Interviewer: The target is a cupin domain-containing protein from Candidatus Kryptonia: MKLTRWDKSYKPDVEELKNILRSEGMTPYIWMDEPGTYYGNHSHAFDEVRWVVSGKMRYGVNNEEFVLGPGDRLDLPAGTIHWARVEGDEPVVYLCASK

The starting binder is a nanobody, numbered sequentially: QVQLVESGGGLVQAGGSLRLSCAVSGRTSSIVAFGWFRQAPGKEREFVATIFSSVDLALYADSVKGRFTISRDTAKNMVFLQMNSLKIEDTALYYCAVGEPSGSSDVESESFYKYWGQGTQVTVSS

Co-folded model of the target and the binder:
């Protein structure tokens, strides 16, 4: 897996992030989860990208826990077992893409 | 139940501007997103813009970025679409819509939005 933290002084721009994912050959879409949403341990047969725009999402991968906030990107290879949960009381809005 | 009434449509010359309004009434406490969609004759209804109720974020279709602005007056339960630099291809019936919590879904998809207005016609002439 690869975790990329946002290192800019400005908030992430959805159009900029979509264009980056398109340049990598993906077709991104926007997803929203409400507080309390939880995805138990699962995996996918495809590589996936999750790129947070607003709010926070907590992930558990390989016995590690970390929180994605605005601009943070997670690349998960196919077959990687993970869980995810909305962090805090705000909705999370993020880009979804797969390879 | 939620009721939506659009207004502000009309005939406008290419390069001109219009401002659409949407009055939102009824049970509004569970609304998480306010959207505008449009449907040209013979085409599928397509996403135009959305604004979230509790997140400072607005989303736009590629075809309207930089020309259209979605906004809200939360005190009056109003949603607006300011449309500038209008093109002939912007001609469509414009719908206001609202989304409620229903689990995960694509916020740019019609399926995210539960309640819809009747639409207001925008016609752009050369």

All structures and binding outcomes here are computer predictions, not measurements.

The first mutant is F52N+L57Y+F112S. In CDR2, Phe52 rests on the target's Met32 and Val93, and Leu57 on its Val53 and Val93; in CDR3, Phe112 grazes its Met32. Does this match the baseline, our starting design?

Designer: No, predicted binding falls far short, with no reliable placement on the target. Three hydrophobic side chains become more polar beside a greasy patch, which may be the cost.

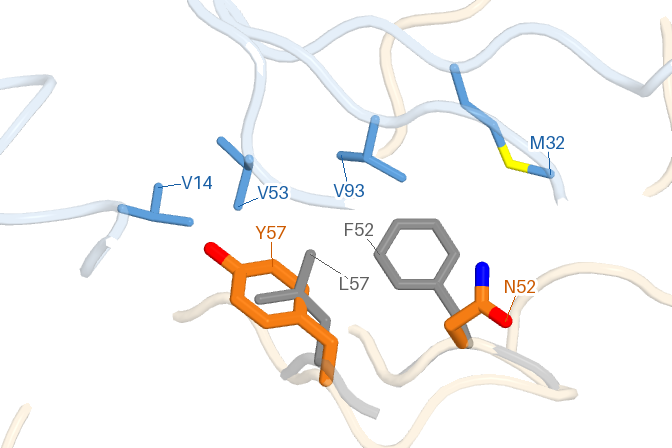
L57Y and F52N, overlaid on the earlier pose near Met32, Val53 and Val93, with old side chains gray, new ones orange and target residues blue. Dashes in these pictures mark polar contacts in a single prediction; the text follows the consensus of the predictions, so the two can differ.

Interviewer: F52V+V55T+L57Y also changes CDR2's Val55, which touches the target's Pro91. Favourable or unfavourable?

Designer: Strongly unfavourable in the prediction, and the docking is uncertain. Threonine puts a hydroxyl on a nonpolar contact, and tyrosine may be too bulky at 57.

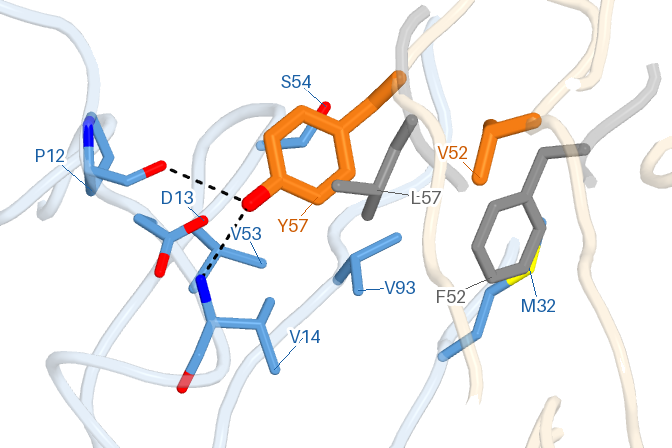
L57Y and F52V near the target's Val14, Met32, Val53 and Val93.

Interviewer: L57R+D106V+F112Y revisits Leu57 and Phe112, and replaces CDR3's Asp106, which lies against the target's Tyr29 and Trp31. Tighter or looser?

Designer: Much looser, as modelled, with no settled pose. Arginine brings a charge toward the target's valines, a plausible penalty, though the other substitutions could contribute.

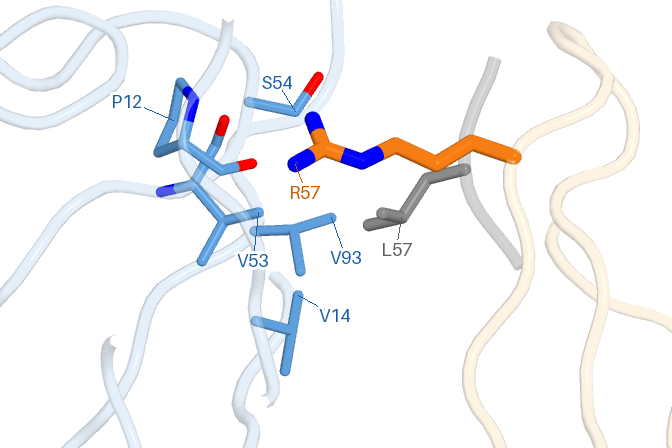
L57R, overlaid on the earlier pose, near the target's Val14, Val53 and Val93.

Interviewer: F52Y+V55L+P101Y alters those two CDR2 contacts and CDR3's Pro101, which touches the target's Glu34. What would you expect?

Designer: Expect much weaker binding. No convincing complex emerges. All three side chains grow, so crowding is possible, but I can't say where.

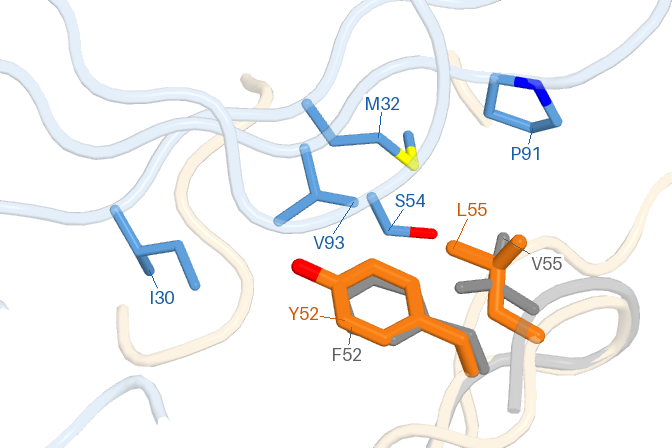
F52Y and V55L near the target's Met32, Pro91 and Val93.

Interviewer: S104W+D106L+E108D is all in CDR3. Besides Asp106, it replaces Ser104, which hydrogen-bonds to the target's Trp31, Asp33 and Tyr39, and Glu108, which forms a salt bridge with its Lys18. Does it clear the bar?

Designer: No, it is predicted to miss widely, and its position is unresolved. Tryptophan probably cannot fit where a small hydroxyl makes those bonds, and aspartate has less reach toward the lysine.

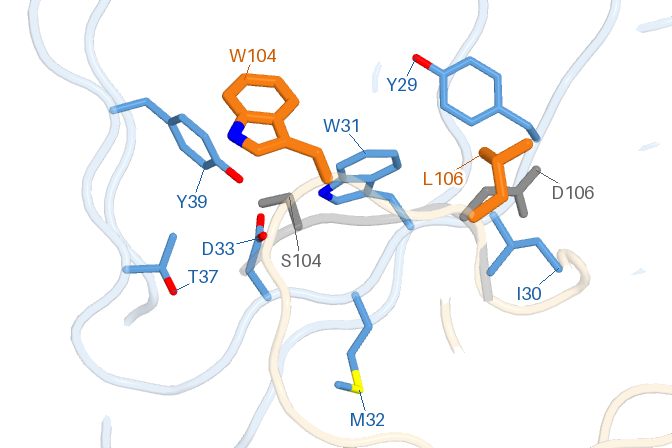
S104W and D106L near the target's Tyr29, Trp31, Asp33 and Tyr39.

Interviewer: Take V32Y+V107Y. CDR1's Val32 touches the target's Met32, while CDR3's Val107 lies against its Ile30 and pairs with it backbone to backbone. Favourable for binding?

Designer: Very unfavourable, by prediction, with no trustworthy pose. Valine suits strand-like pairing, and a large ring might push the backbones apart.

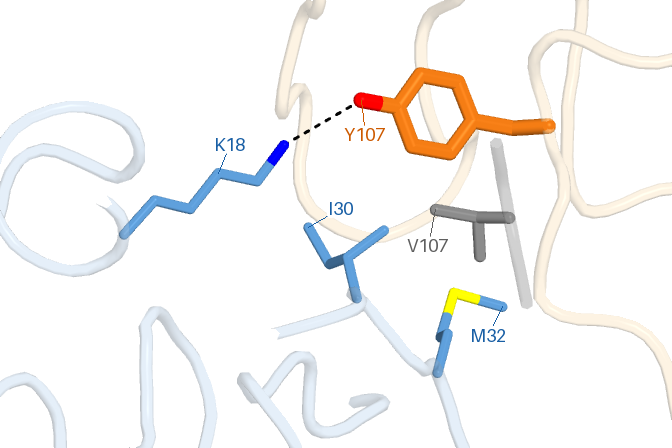
V107Y near the target's Lys18, Ile30 and Met32.

Interviewer: V32I+S105M changes Val32 again, plus CDR3's Ser105, which only brushes the target's Ile30, Trp31 and Met32. Tighter or looser?

Designer: Looser, the model suggests. It cannot place this mutant with confidence, so there are no contacts to explain why such modest growth hurts.

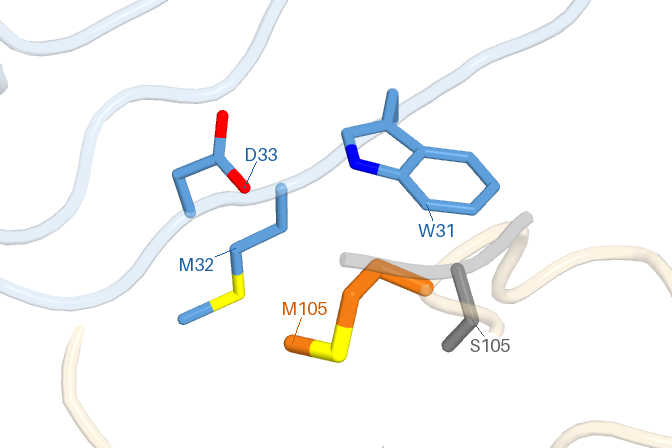
S105M near the target's Trp31, Met32 and Asp33.

Interviewer: V32F+V55A+D56N changes the valines touching the target's Met32 and Pro91, and CDR2's Asp56, which has no consistent contact. Your expectation?

Designer: Likely weaker binding, again without a clear pose. Every mutant enlarging the binder's Val32 has scored below the baseline, hinting at limited room, and alanine at 55 offers less packing surface.

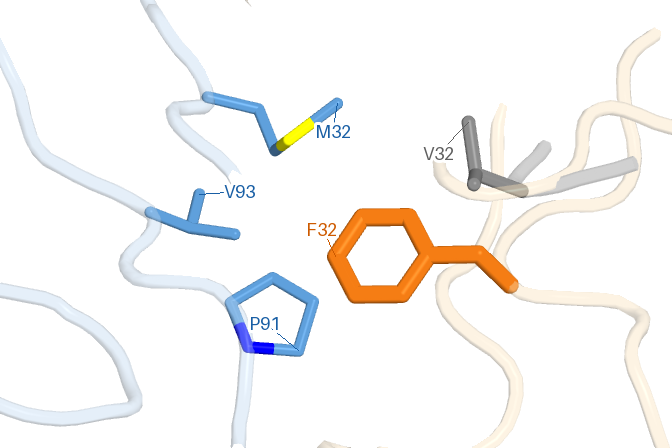
V32F near the target's Met32, Pro91 and Val93.

Interviewer: F52M+S105F changes two binder residues near the target's Met32, one packed against it and one skimming it. Is it at least as good as the baseline?

Designer: No, predicted binding falls short and the arrangement is uncertain. A ring at 105 might crowd the target's strand, but that is conjecture.

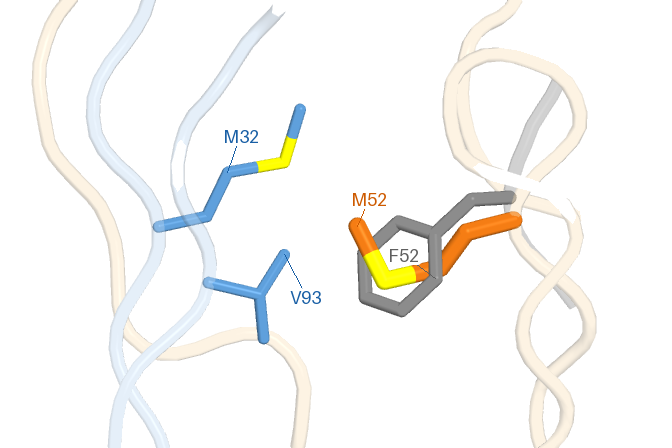
F52M near the target's Met32 and Val93.

Interviewer: In G103S+V107I+F112Y, all CDR3, Gly103 has no regular contact, Val107 pairs with the target's Ile30, and Phe112 grazes its Met32. Favourable or unfavourable?

Designer: Favourable in the prediction, so this becomes the baseline. Ile107 keeps the backbone bond and now packs against the target's Trp31 and Met32 as well as Ile30. Ser103 and Tyr112 gain no contacts, and Phe52 leaves the target's Val93. Isoleucine probably helps by adding surface while keeping valine's branched shape, though it isn't tested alone.

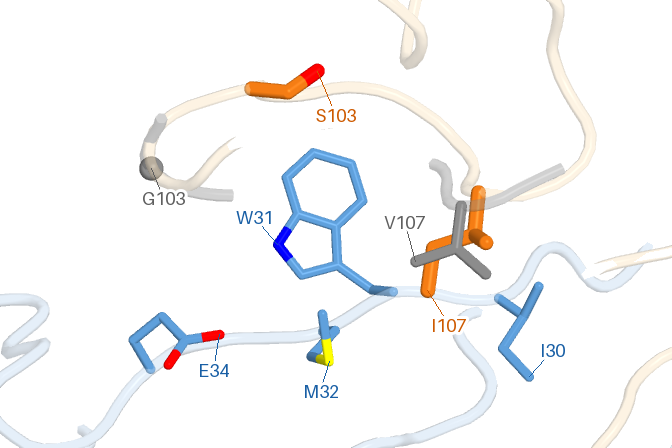
V107I and G103S near the target's Ile30, Trp31, Met32 and Glu34.

Interviewer: S104W+D106L+I107M replaces that isoleucine, along with Ser104 and Asp106, now resting on the target's Trp31 and Tyr29 respectively. Tighter or looser?

Designer: Predicted to be far looser, with no dependable pose. Both mutants containing S104W+D106L fare badly, which casts suspicion on that pair. Methionine also gives up the branching at 107.

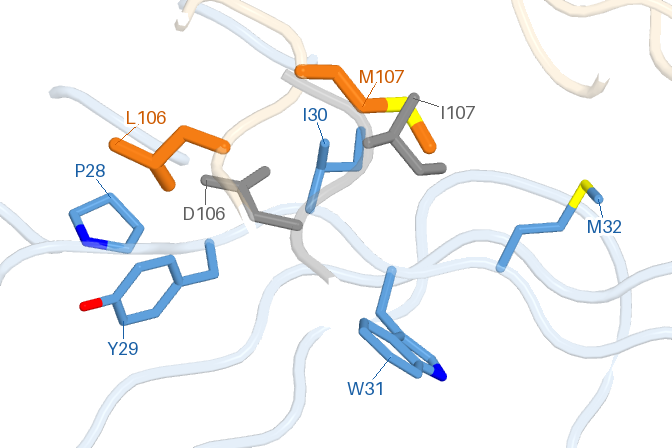
I107M and D106L near the target's Tyr29, Ile30, Trp31 and Met32.

Interviewer: What would you expect from S105W+I107K? Ser105 brushes the target's Ile30 and Trp31, and Ile107 covers both, plus Met32.

Designer: Expect much weaker binding; the model finds no firm placement. Lysine puts a charge on a hydrophobic surface, and tryptophan may be too large at 105.

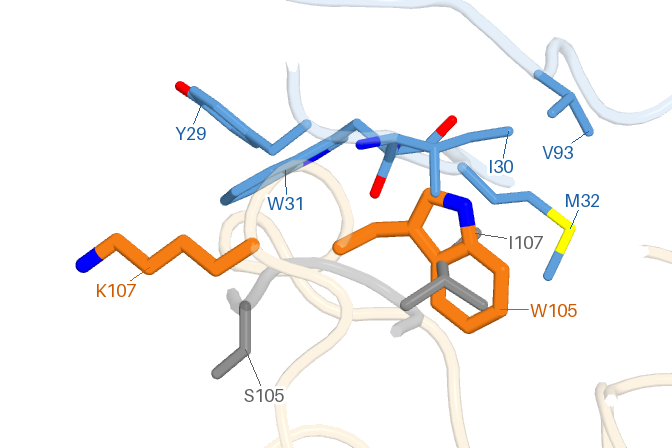
I107K and S105W, overlaid on the earlier pose, near the target's Ile30, Trp31 and Met32.

Interviewer: P101R+D106K replaces the proline against the target's Glu34 and the aspartate against its Tyr29. Does it hold up to the baseline?

Designer: Yes, it is predicted to surpass it, and we carry it forward. Arg101 stays on Glu34, while Lys106 spans both Tyr29 and Trp31. The binder's Glu108 gains a hydrogen bond to the target's Ile30 backbone, though Ile107 loses its Met32 contact. Arginine plausibly complements the acidic neighbour, and lysine's long chain can lie along aromatic rings.

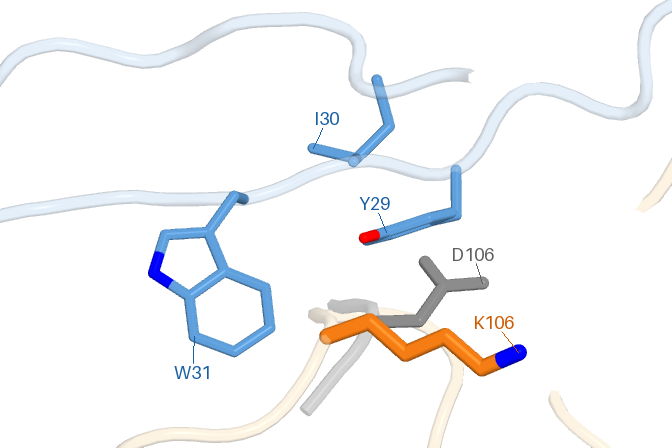
D106K near the target's Tyr29, Ile30 and Trp31.

Interviewer: Consider A33L+F52A+S105I. CDR1's Ala33 has no stable contact, Phe52 sits on the target's Met32, and Ser105 skims its Trp31. Favourable or unfavourable?

Designer: Strongly favourable, as computed, making this the new baseline. Ile105 forms a backbone hydrogen bond with the target's Met32, and Ser103 forms one with its Glu34, extending the strand pairing. Ala52 loses contact, while Val55 reaches Met32 and Leu33 just touches it. Branched isoleucine may favour the extended loop, and removing the ring may let the binder settle differently. So Phe52 is dispensable here, but no single substitution can take the credit.

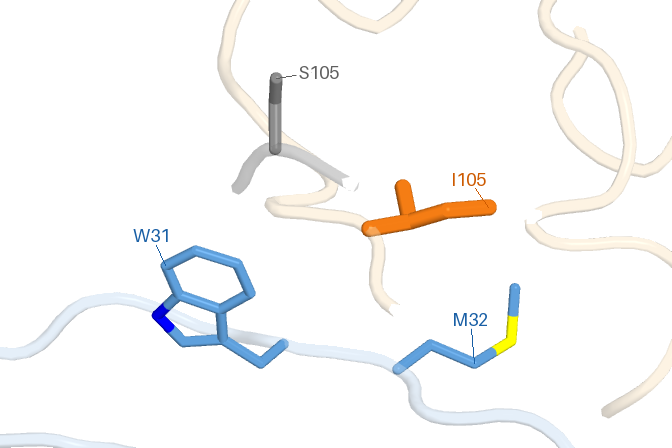
S105I near the target's Trp31 and Met32, with the old binder overlaid on the new pose.

Interviewer: Next is R101Y+S103L. Arg101 now has a salt bridge with the target's Glu34, and Ser103 bonds through its backbone to Glu34 and Thr37. Tighter or looser?

Designer: Looser, in the prediction. Leu103 keeps both backbone bonds, and Tyr101 still touches Glu34 but cannot form the salt bridge. The lost charge pair is the likeliest explanation.

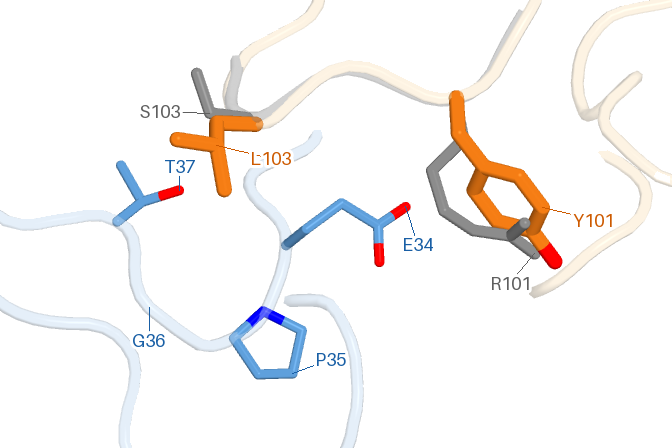
S103L and R101Y near the target's Glu34, Pro35 and Thr37.

Interviewer: V55I+S103G+K106R changes Ser103 again, with Val55, now on the target's Met32, Pro91 and Val93, and Lys106, on its Tyr29 and Trp31. What do you expect?

Designer: Much weaker binding, probably. Gly103 and Arg106 keep their contacts, but Ile55 loses Met32, which the binder's Val32 picks up, and framework Lys65 loses its salt bridge to the target's Glu15. Glycine may also loosen the loop. The contact changes alone hardly explain so large a drop.

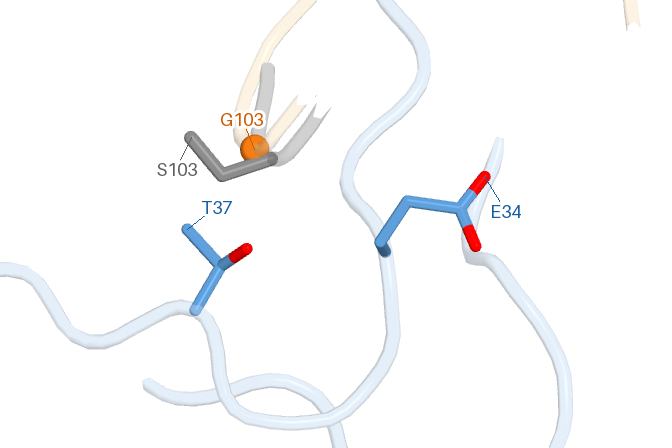
S103G near the target's Glu34 and Thr37.

Interviewer: S103A+E108I replaces the same serine and Glu108, which pairs with the target's Lys18 and touches its Ile30. Does it clear the bar?

Designer: No, predicted binding falls short. Ala103 retains the backbone bonds, but Ile108 forfeits the salt bridge and hardly reaches Ile30. That site seems to need charge more than hydrophobic bulk.

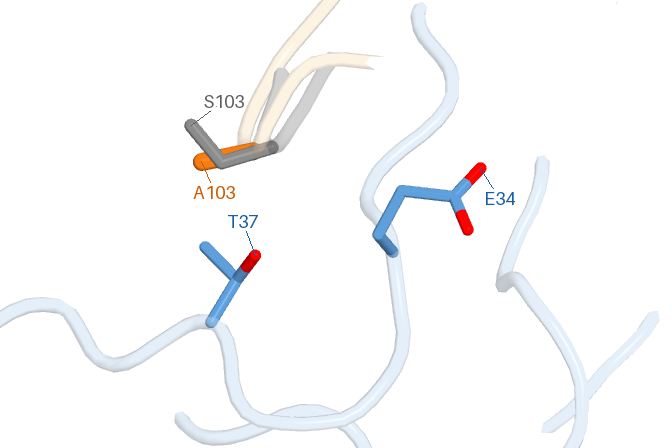
S103A near the target's Glu34 and Thr37.

Interviewer: Which design comes out best overall?

Designer: The one combining G103S+V107I+F112Y, P101R+D106K and A33L+F52A+S105I. It has a confidently modelled interface and is predicted to bind far better than the start.

Its sequence is: QVQLVESGGGLVQAGGSLRLSCAVSGRTSSIVLFGWFRQAPGKEREFVATIASSVDLALYADSVKGRFTISRDTAKNMVFLQMNSLKIEDTALYYCAVGERSSSIKIESESYYKYWGQGTQVTVSS

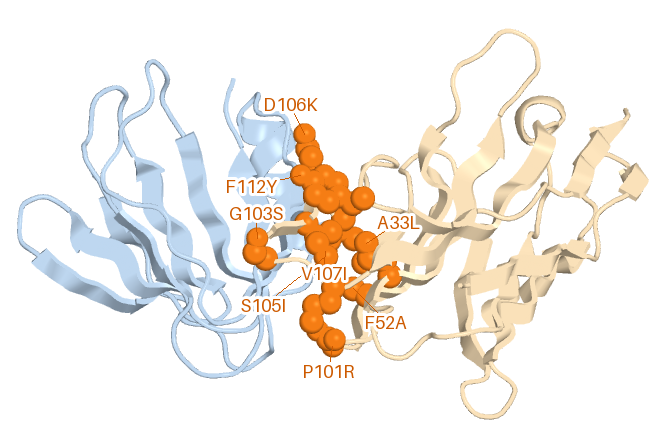
The final complex, with the target pale blue, the binder pale orange and side chains that differ from the start as orange spheres.

Interviewer: What does this target want from a binder?

Designer: The predictions favour a CDR3 that runs along the target's Ile30 to Glu34, with backbone bonds from binder positions 103, 105 and 107. They favour branched isoleucines at 105 and 107, serine at 103, and a small serine at 104 to bond with the target's Asp33 and Tyr39. Lys106 lies over the target's Tyr29 and Trp31.

Around that strand, they favour complementary charges: the binder's Arg101, Glu108, Asp62 and Lys65 meet the target's Glu34, Lys18, Arg22 and Glu15, respectively. Moderate hydrophobic side chains complete the interface, with Val55 on the target's Met32, Pro91 and Val93, and Leu57 and Leu59 on its Val14. Small Ala52 works alongside Leu33 and Ile105.

They argue against large rings at binder positions 32, 57, 104, 105 and 107, positive charge at 57 or 107, and losing the salt bridges at 101 and 108. Because every mutant combines substitutions, each of these single-position preferences remains an inference.